Designing a nanobody against a polyketide cyclase

The target is a polyketide cyclase from Pseudomonadota: MAKVEYSAVVDGGAERVWDVLKRFGKISQWHPAIPQSVIEDGQPDGLVGCIRRLTLQDGAILREQLLSIDAVNLQFSYRFVEAPLPVDNYVLTVRLIPLTGKDETVILWSATFDTREPDPAGQWTSTIESLIVGGHESLQVYLNQTATA

The starting binder is a nanobody of 124 residues: QVQLVESGGGLVQPGGSLRLSCAASGFITRSFNRAWFRQAPGKEREGVSWLIGRGDIPTYVDSVKDRFTISRHNANNTVYLQMNMLKPEDTAIYYCAAAWPFSLLRDRDKADYWGQGTQVTVSS

The predicted pose of the binder on its target:
């Protein structure tokens, strides 16, 4: 089992960051590598068990199922149902920690997964880290752009 | 806006060396995959070398393996291609490129952002 952990700050208050992230089916609104996102089968966005179907920039499909969402602890988790990567049992947990007295939030990203083939060079761990960090950075850009109101 | 800027191209004798640099704007972060491509006259653009993931895992096409080295300086996110033992067949316009994490893994000949290109000419 491989593991990726990443923690970093975004310039935005936790309520605002949570409002963006809790809209599970709306990731295409803030993530430029994901031009299309929809919740499958007409399910309510944010219902545990709902699946978001993502179309990536190159046309590949990524389907992710919401496993948990906790508005009190500002934490949610999801798994890959279908992914264009040779990994299995992928689970990502995202937790927000507000910084006291600041308009800033720490985001803790934690993923666990198995590689289908041996990965002695760490290629898939490095790739998953890049996906996670890229999402974090895209979120920061989005928060900056929408802060002008 | 310009996202990637190459430099370091020029004329060199066979057996010589050049070092290409690719400066990236702040939009192109460490999370992007980085690559060098080249296009010889009358040929299609082809990938030469890649840095995949935040671990900077280098790969190369066989024709440049052991002669070219791709690297990154983390402080400014500049990517280099050190080209040694240059041959006339290395003559091409060299492009640096960047891709979202999925893009180069699925199709190593696709990238999302491209530099302007820098000419490398290997001739007597």
């Amino acid at each position: 089992m491989a593991k990726v952990e990443y923690s970093a700050v975004v310039d935005g208050g936790a309520e605002r960051v949570w409002d963006v992230l809790k809209r599970f089916g709306k990731i295409s609104q803030w993530h430029p590598a994901i031009p299309q996102s929809v919740i499958e089968d007409g399910q309510p966005d944010g219902l545990v068990g709902c699946i978001r179907r993502l179309t990536l920039q190159d046309g590949a499909i990524l389907r992710e199922q919401l496993l948990s969402i906790d508005a009190v602890n500002l934490q949610f988790s999801y798994r890959f149902v279908e992914a264009p990567l040779p990994v299995d049992n992928y689970v990502l947990t995202v937790r927000l920690i507000p910084l006291t007295g600041k308009d800033e939030t720490v985001i803790l990203w934690s993923a666990t997964f198995d590689t289908r083939e041996p990965d002695p060079a760490g290629q898939w761990t490095s790739t998953i880290e890049s996906l996670i960090v890229g999402g974090h950075e895209s979120l920061q850009v989005y928060l900056n752009q929408t802060a002008t109101a | 806006q310009v996202q990637l800027v190459e430099s370091g191209g020029g004329l060199v004798q066979p057996g010589g060396s050049l070092r290409l640099s690719c400066a990236a704007s702040g939009f192109i972060t460490r999370s992007f995959n980085r690559a060098w491509f080249r296009q010889a006259p009358g040929k299609e653009r082809e990938g030469v070398s890649w840095l995949i993931g935040r671990g900077d895992i280098p790969t190369y096409v066989d024709s440049v393996k052991d002669r070219f080295t791709i690297s990154r300086h983390n402080a400014n996110n500049t990517v280099y291609l050190q080209m040694n033992m240059l041959k006339p067949e290395d003559t091409a316009i060299y492009y640096c490129a960047a891709a979202w994490p999925f893009s180069l893994l699925r199709d190593r000949d696709k990238a999302d952002y491209w530099g302007q290109g820098t000419q490398v000419t290997v001739s007597s």

The site on the target combines a helical stretch from Q123 to E137 with a largely hydrophobic patch around L56, P84 and L85, bordered by the acidic D58. The nanobody meets it with all three binding loops, CDR1 to CDR3. Numbering runs sequentially along each chain and follows no antibody scheme. Every structure and outcome here is computed, and none is measured in an experiment.

1. Binder I57, in CDR2, rests against target Q123. Is I57→V one to keep or toss? Toss, because predicted binding worsens, and the starting design remains the current lead. The variant cannot be placed reliably on the target. Valine is one carbon smaller and may fill this spot less well.

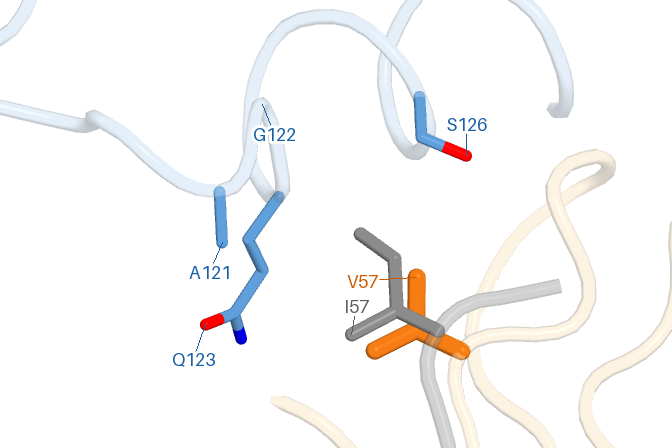
I57→V near target A121, G122, Q123 and S126, with the old side chain gray, the new one orange and target residues blue. These views use one predicted model apiece and draw its polar contacts as dashes; the discussion ignores those that don't recur across predictions.

2. Binder L105, in CDR3, lies against target W124. What's the binding outcome of L105→S? A large predicted improvement, making this variant the current lead. Serine still touches W124, and binder F102 now also reaches target L62. A smaller, polar side chain may let the loop settle more comfortably.

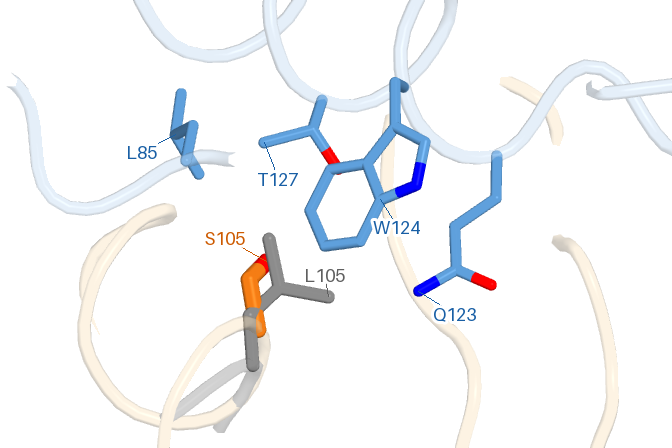
L105→S beside target L85, Q123, W124 and T127.

3. In CDR1, binder S31 touches target S130 and hydrogen-bonds to E137 and the G134 backbone. In CDR2, the backbone of binder G55 bonds to target S126. Does S31→N/G55→R hurt or help? It helps in the prediction, and both replacements carry forward. N31 keeps target S130 and E137 and trades G134 for V133, while binder T29 loses E137. R55 keeps the backbone bond, lies along target T125, S126 and E129, and forms a salt bridge with E129. That charge pairing is a plausible reason, though the two replacements are not separated here.

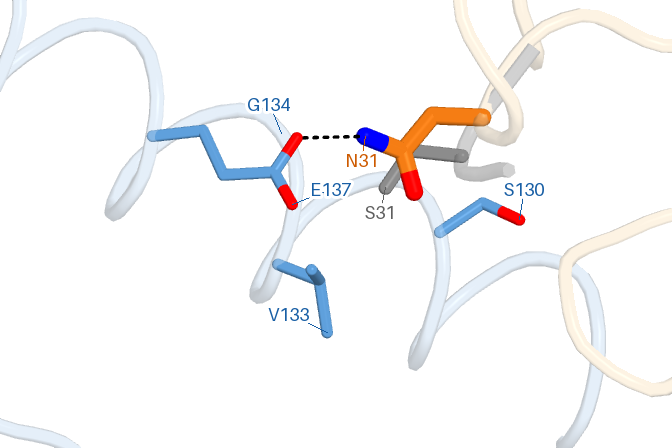
S31→N beside target S130, V133, G134 and E137.

4. Binder I57 touches target A121 and S126. In CDR3, binder R106 forms a salt bridge with target D58 and touches P84, and binder R108 hydrogen-bonds to target Q123. How's binding affected by I57→L/R106→N/R108→P? Very negatively, as modelled, so the current lead stands. L57 meets target G122, Q123 and S126, but N106 and P108 make no lasting contact, and binder S105 loses target W124. Lost polar contacts or proline's constraint on the loop could contribute.

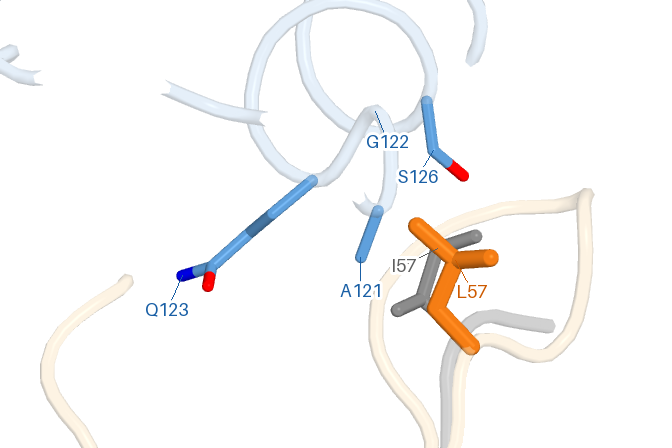
I57→L beside target A121, G122, Q123 and S126.

5. Binder R54, in CDR2, lies over target E129, S130 and V133 and bonds through its backbone to S126 and S130. Binder S103, in CDR3, hydrogen-bonds to target D58. Any binding benefit from R54→H/S103→H? None. The pair is a predicted liability and is dropped. Both histidines preserve the old contacts, and H103 also presses against D58, so the contacts do not explain the decline.

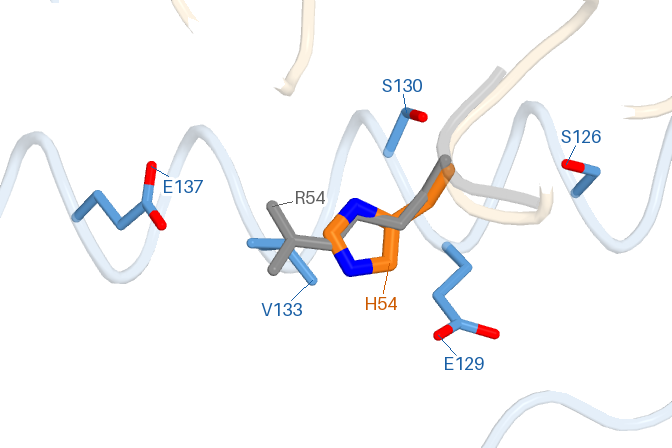
R54→H beside target S126, E129, S130, V133 and E137.

6. Binder R54 sits on the target helix, binder I57 touches target A121 and S126, and binder R108 bonds to target Q123. Keep or toss R54→K/I57→T/R108→N? Toss, since computed binding worsens sharply. No dependable complex emerges. Threonine may pack less well than isoleucine, but any of the three replacements could be responsible.

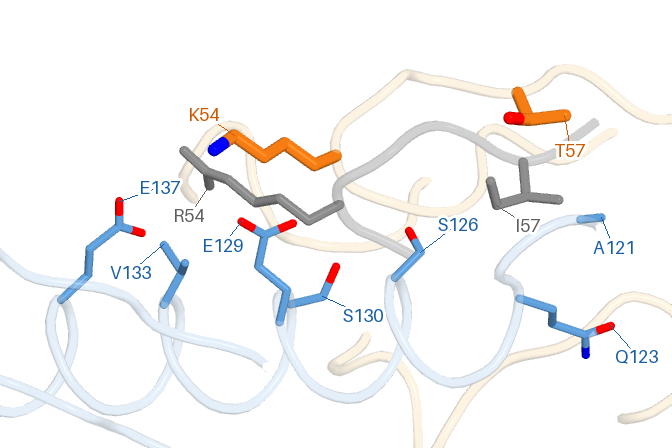
R54→K/I57→T near target A121, Q123, S126, E129, S130 and V133.

7. Binder R54 and R55 both touch target E129, the latter through a salt bridge, and binder S103 bonds to target D58. What's the binding outcome of R54→H/R55→T/S103→D? A large predicted reduction, leaving the current lead in place. The variant's position is uncertain. Removing two positive charges and adding a negative one probably suits these acidic neighbours poorly.

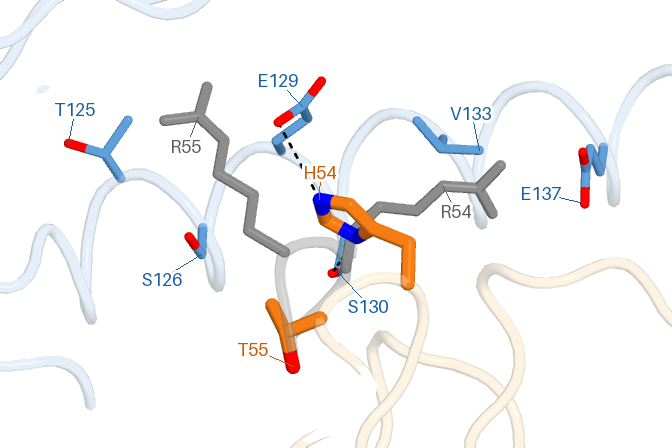
R54→H/R55→T near target T125, S126, E129, S130 and V133.

8. Binder T29, in CDR1, now has no stable target contact, while binder R106 pairs with target D58 and touches P84. Does T29→S/R106→P hurt or help? Neither: predicted binding is about the same, and the current lead stays. S29 grazes target E137, and P106 makes no consistent contact. Binder R108 takes over the salt bridge to D58 and binder K110 also touches that residue, which may offset the loss.

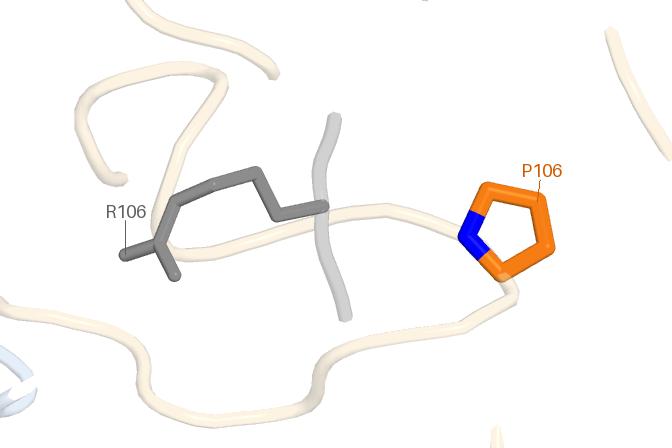
R106→P, with the old binder laid onto the new pose and no target residue close enough to draw.

9. Binder N33, in CDR1, has no lasting target contact. Binder S103 and R106 both engage target D58, and R106 also touches P84. How's binding affected by N33→S/S103→G/R106→Y? Positively, by prediction, and this variant becomes the current lead. S33 and G103 have no regular partner on the target, but Y106 spreads across target P84, L85, P86 and W124. Binder R54 gains a salt bridge to target E129, and binder W100 gains target H31 and a bond to the S130 backbone, while some packing elsewhere is lost. An aromatic ring plausibly suits this hydrophobic patch, although no replacement can take sole credit.

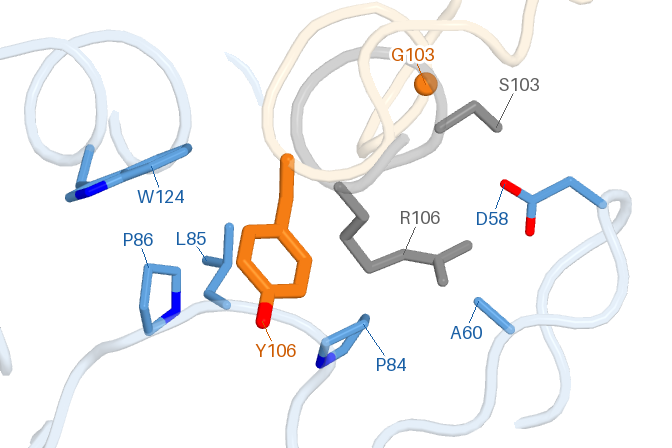
S103→G/R106→Y beside target D58, A60, P84, L85, P86 and W124.

10. Binder F32, in CDR1, makes no stable target contact, binder R55 pairs with target E129, and binder S105 now hydrogen-bonds to target T127. Any binding benefit from F32→Y/R55→G/S105→L? None. The set is a severe predicted liability and is discarded. No trustworthy pose remains. Restoring the starting residues at 55 and 105 removes the side chains behind both interactions, which likely contributes.

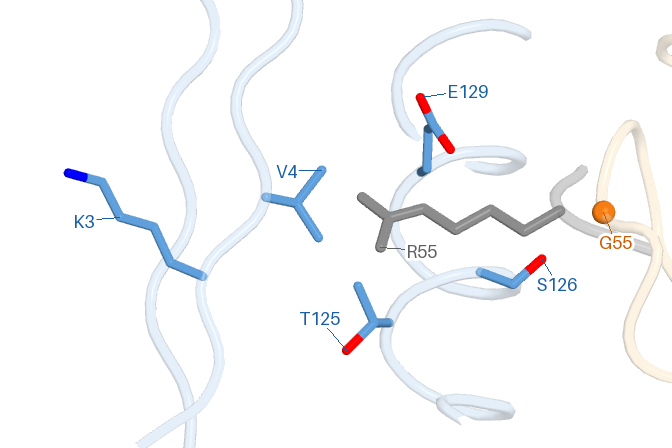
R55→G near target K3, V4, T125, S126 and E129.

11. Binder R55 pairs with target E129. In CDR3, binder F102 nestles among target L56, P84, L85 and L131, and binder K110 bonds to the target D58 backbone. Keep or toss R55→T/F102→L/K110→N? Toss, as modelled binding is far worse. The variant finds no convincing placement. Both the lost charges and the smaller hydrophobic side chain may matter.

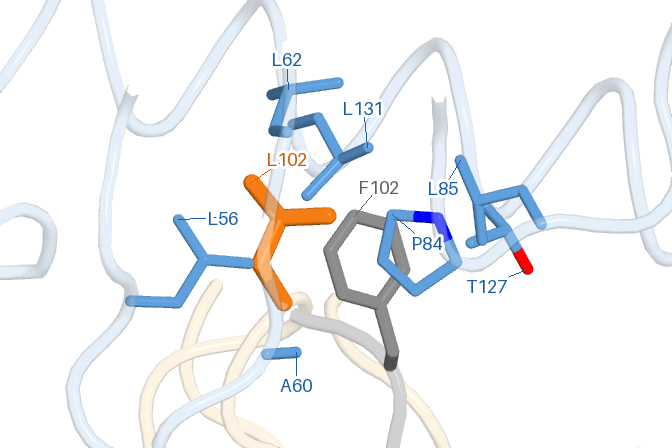
F102→L among target L56, L62, P84, L85 and L131.

12. Binder N31 touches target S130 and V133 and bonds to E137, while binder D56, in CDR2, only brushes target S126. What's the binding outcome of N31→S/D56→R? A steep predicted reduction, so neither replacement is kept. The new contacts cannot be read reliably. Since earlier designs dock with S31, a third consecutive arginine in CDR2 is a reasonable suspect, though an unproven one.

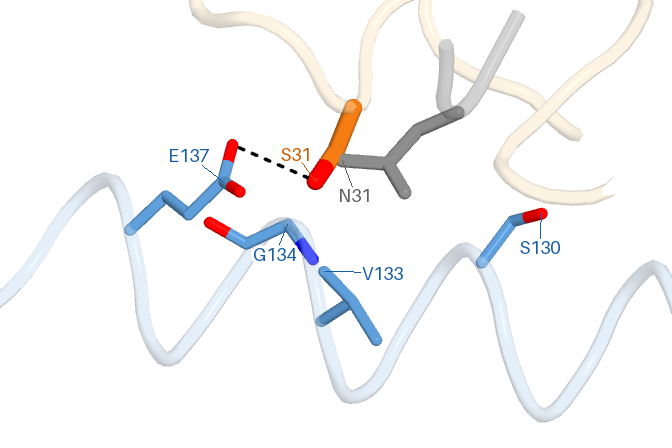
N31→S beside target S130, V133, G134 and E137.

13. Binder R55 runs along target T125 and S126 and forms its salt bridge with E129. Does R55→K hurt or help? It hurts greatly in the prediction, and arginine stays. No reliable complex is found. Lysine preserves the charge, so arginine's reach and its flat, hydrogen-bonding tip probably matter too.

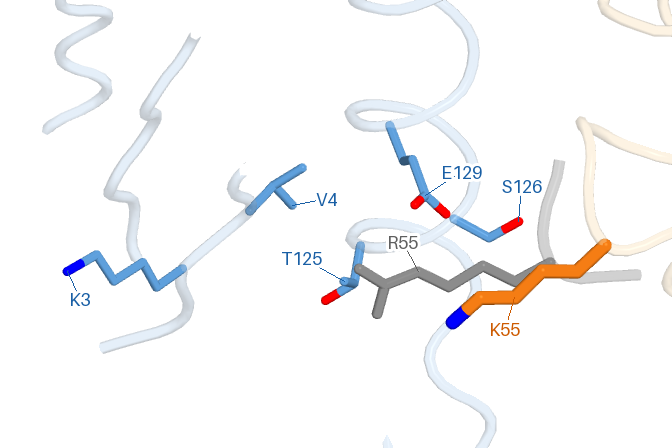
R55→K near target K3, V4, T125, S126 and E129.

14. Binder I52, in CDR2, touches target Q123 and bonds through its backbone to S126. How's predicted binding affected by I52→V? It isn't, really, and the current lead is retained. V52 keeps both contacts, and binder F102 adds target T127. The extra carbon of isoleucine seems dispensable here.

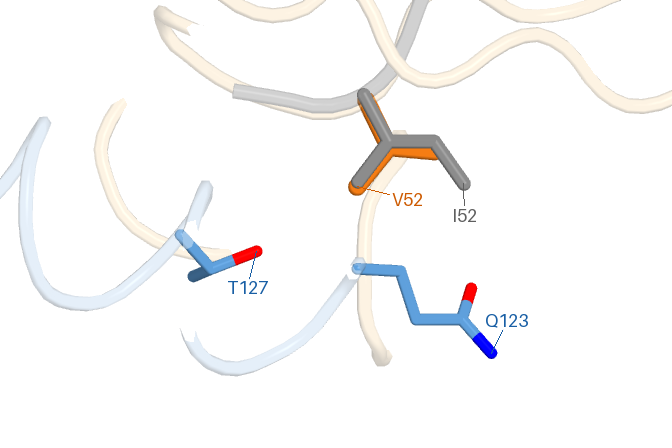
I52→V beside target Q123 and T127.

15. Binder N31 bonds to target E137, binder I57 lies along target A121 to Q123 and S126, and binder Y106 covers target P84 to P86 and W124. Any binding benefit from N31→T/I57→M/Y106→I? None. This is a major predicted liability and is set aside. The pose is too uncertain to interpret, but reshaping a contact in each loop may spoil the fit.

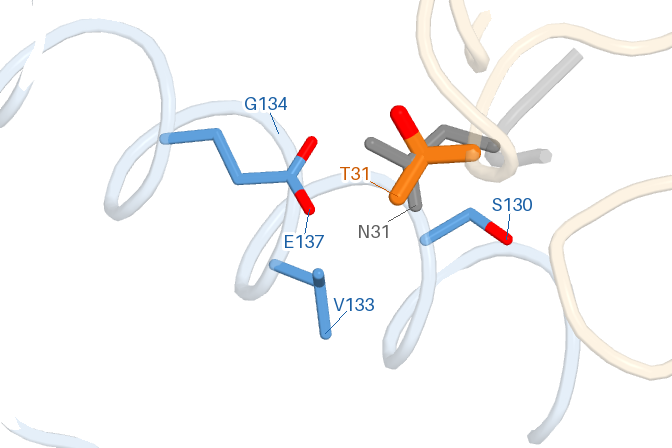
N31→T beside target S130, V133, G134 and E137.

16. Binder I52 meets target Q123 and S126, and binder F102 sits among target L56, P84, L85 and L131. Keep or toss I52→L/F102→D? Toss, because predicted binding worsens greatly. No credible docking results. Placing a charge in a hydrophobic patch is the likeliest cause, though L52 could contribute.

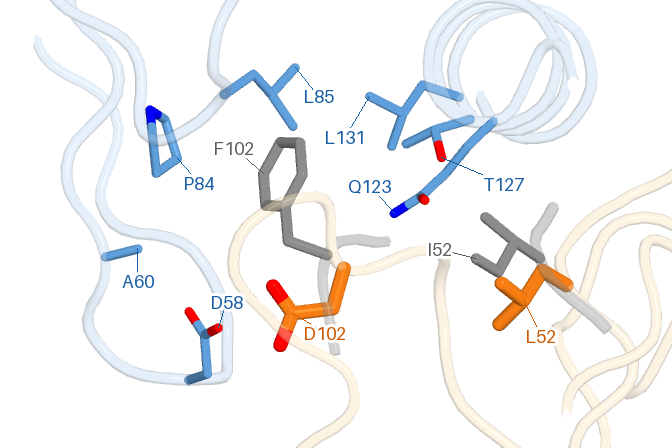
I52→L/F102→D near target D58, P84, L85, Q123, T127 and L131.

The best design overall is variant 9, predicted to bind far better than the start and modelled with a confident interface. It carries S31→N/N33→S/G55→R/S103→G/L105→S/R106→Y: QVQLVESGGGLVQPGGSLRLSCAASGFITRNFSRAWFRQAPGKEREGVSWLIGRRDIPTYVDSVKDRFTISRHNANNTVYLQMNMLKPEDTAIYYCAAAWPFGLSYDRDKADYWGQGTQVTVSS

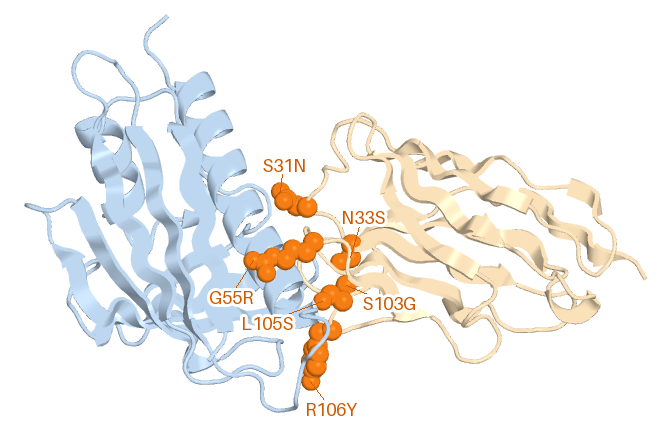
The whole final complex, with the target pale blue, the binder pale orange and side chains that differ from the start as orange spheres.

Against the target helix, the predictions favor arginines at binder positions 54 and 55, both paired with target E129, together with CDR2 backbone bonds to target S126. The evidence is clearest at 55, where even lysine fares much worse. They also favor isoleucine at binder 57, while 52 accepts isoleucine or valine. Binder N31 supplies a hydrogen bond to target E137, although its effect is never isolated.

In CDR3, the predictions favor rings against the target's hydrophobic surface: binder W100, P101 and F102 around target L131, and binder Y106 across target P84 to P86 and W124. Small residues suit the positions between them, with serine much preferred to leucine at 105 and glycine accommodated at 103. A salt bridge to target D58 appears optional. The changes to avoid, judging mostly from combined replacements, are removing either CDR2 arginine, replacing I57, giving up the ring at 102, and putting an acidic side chain at 102 or 103.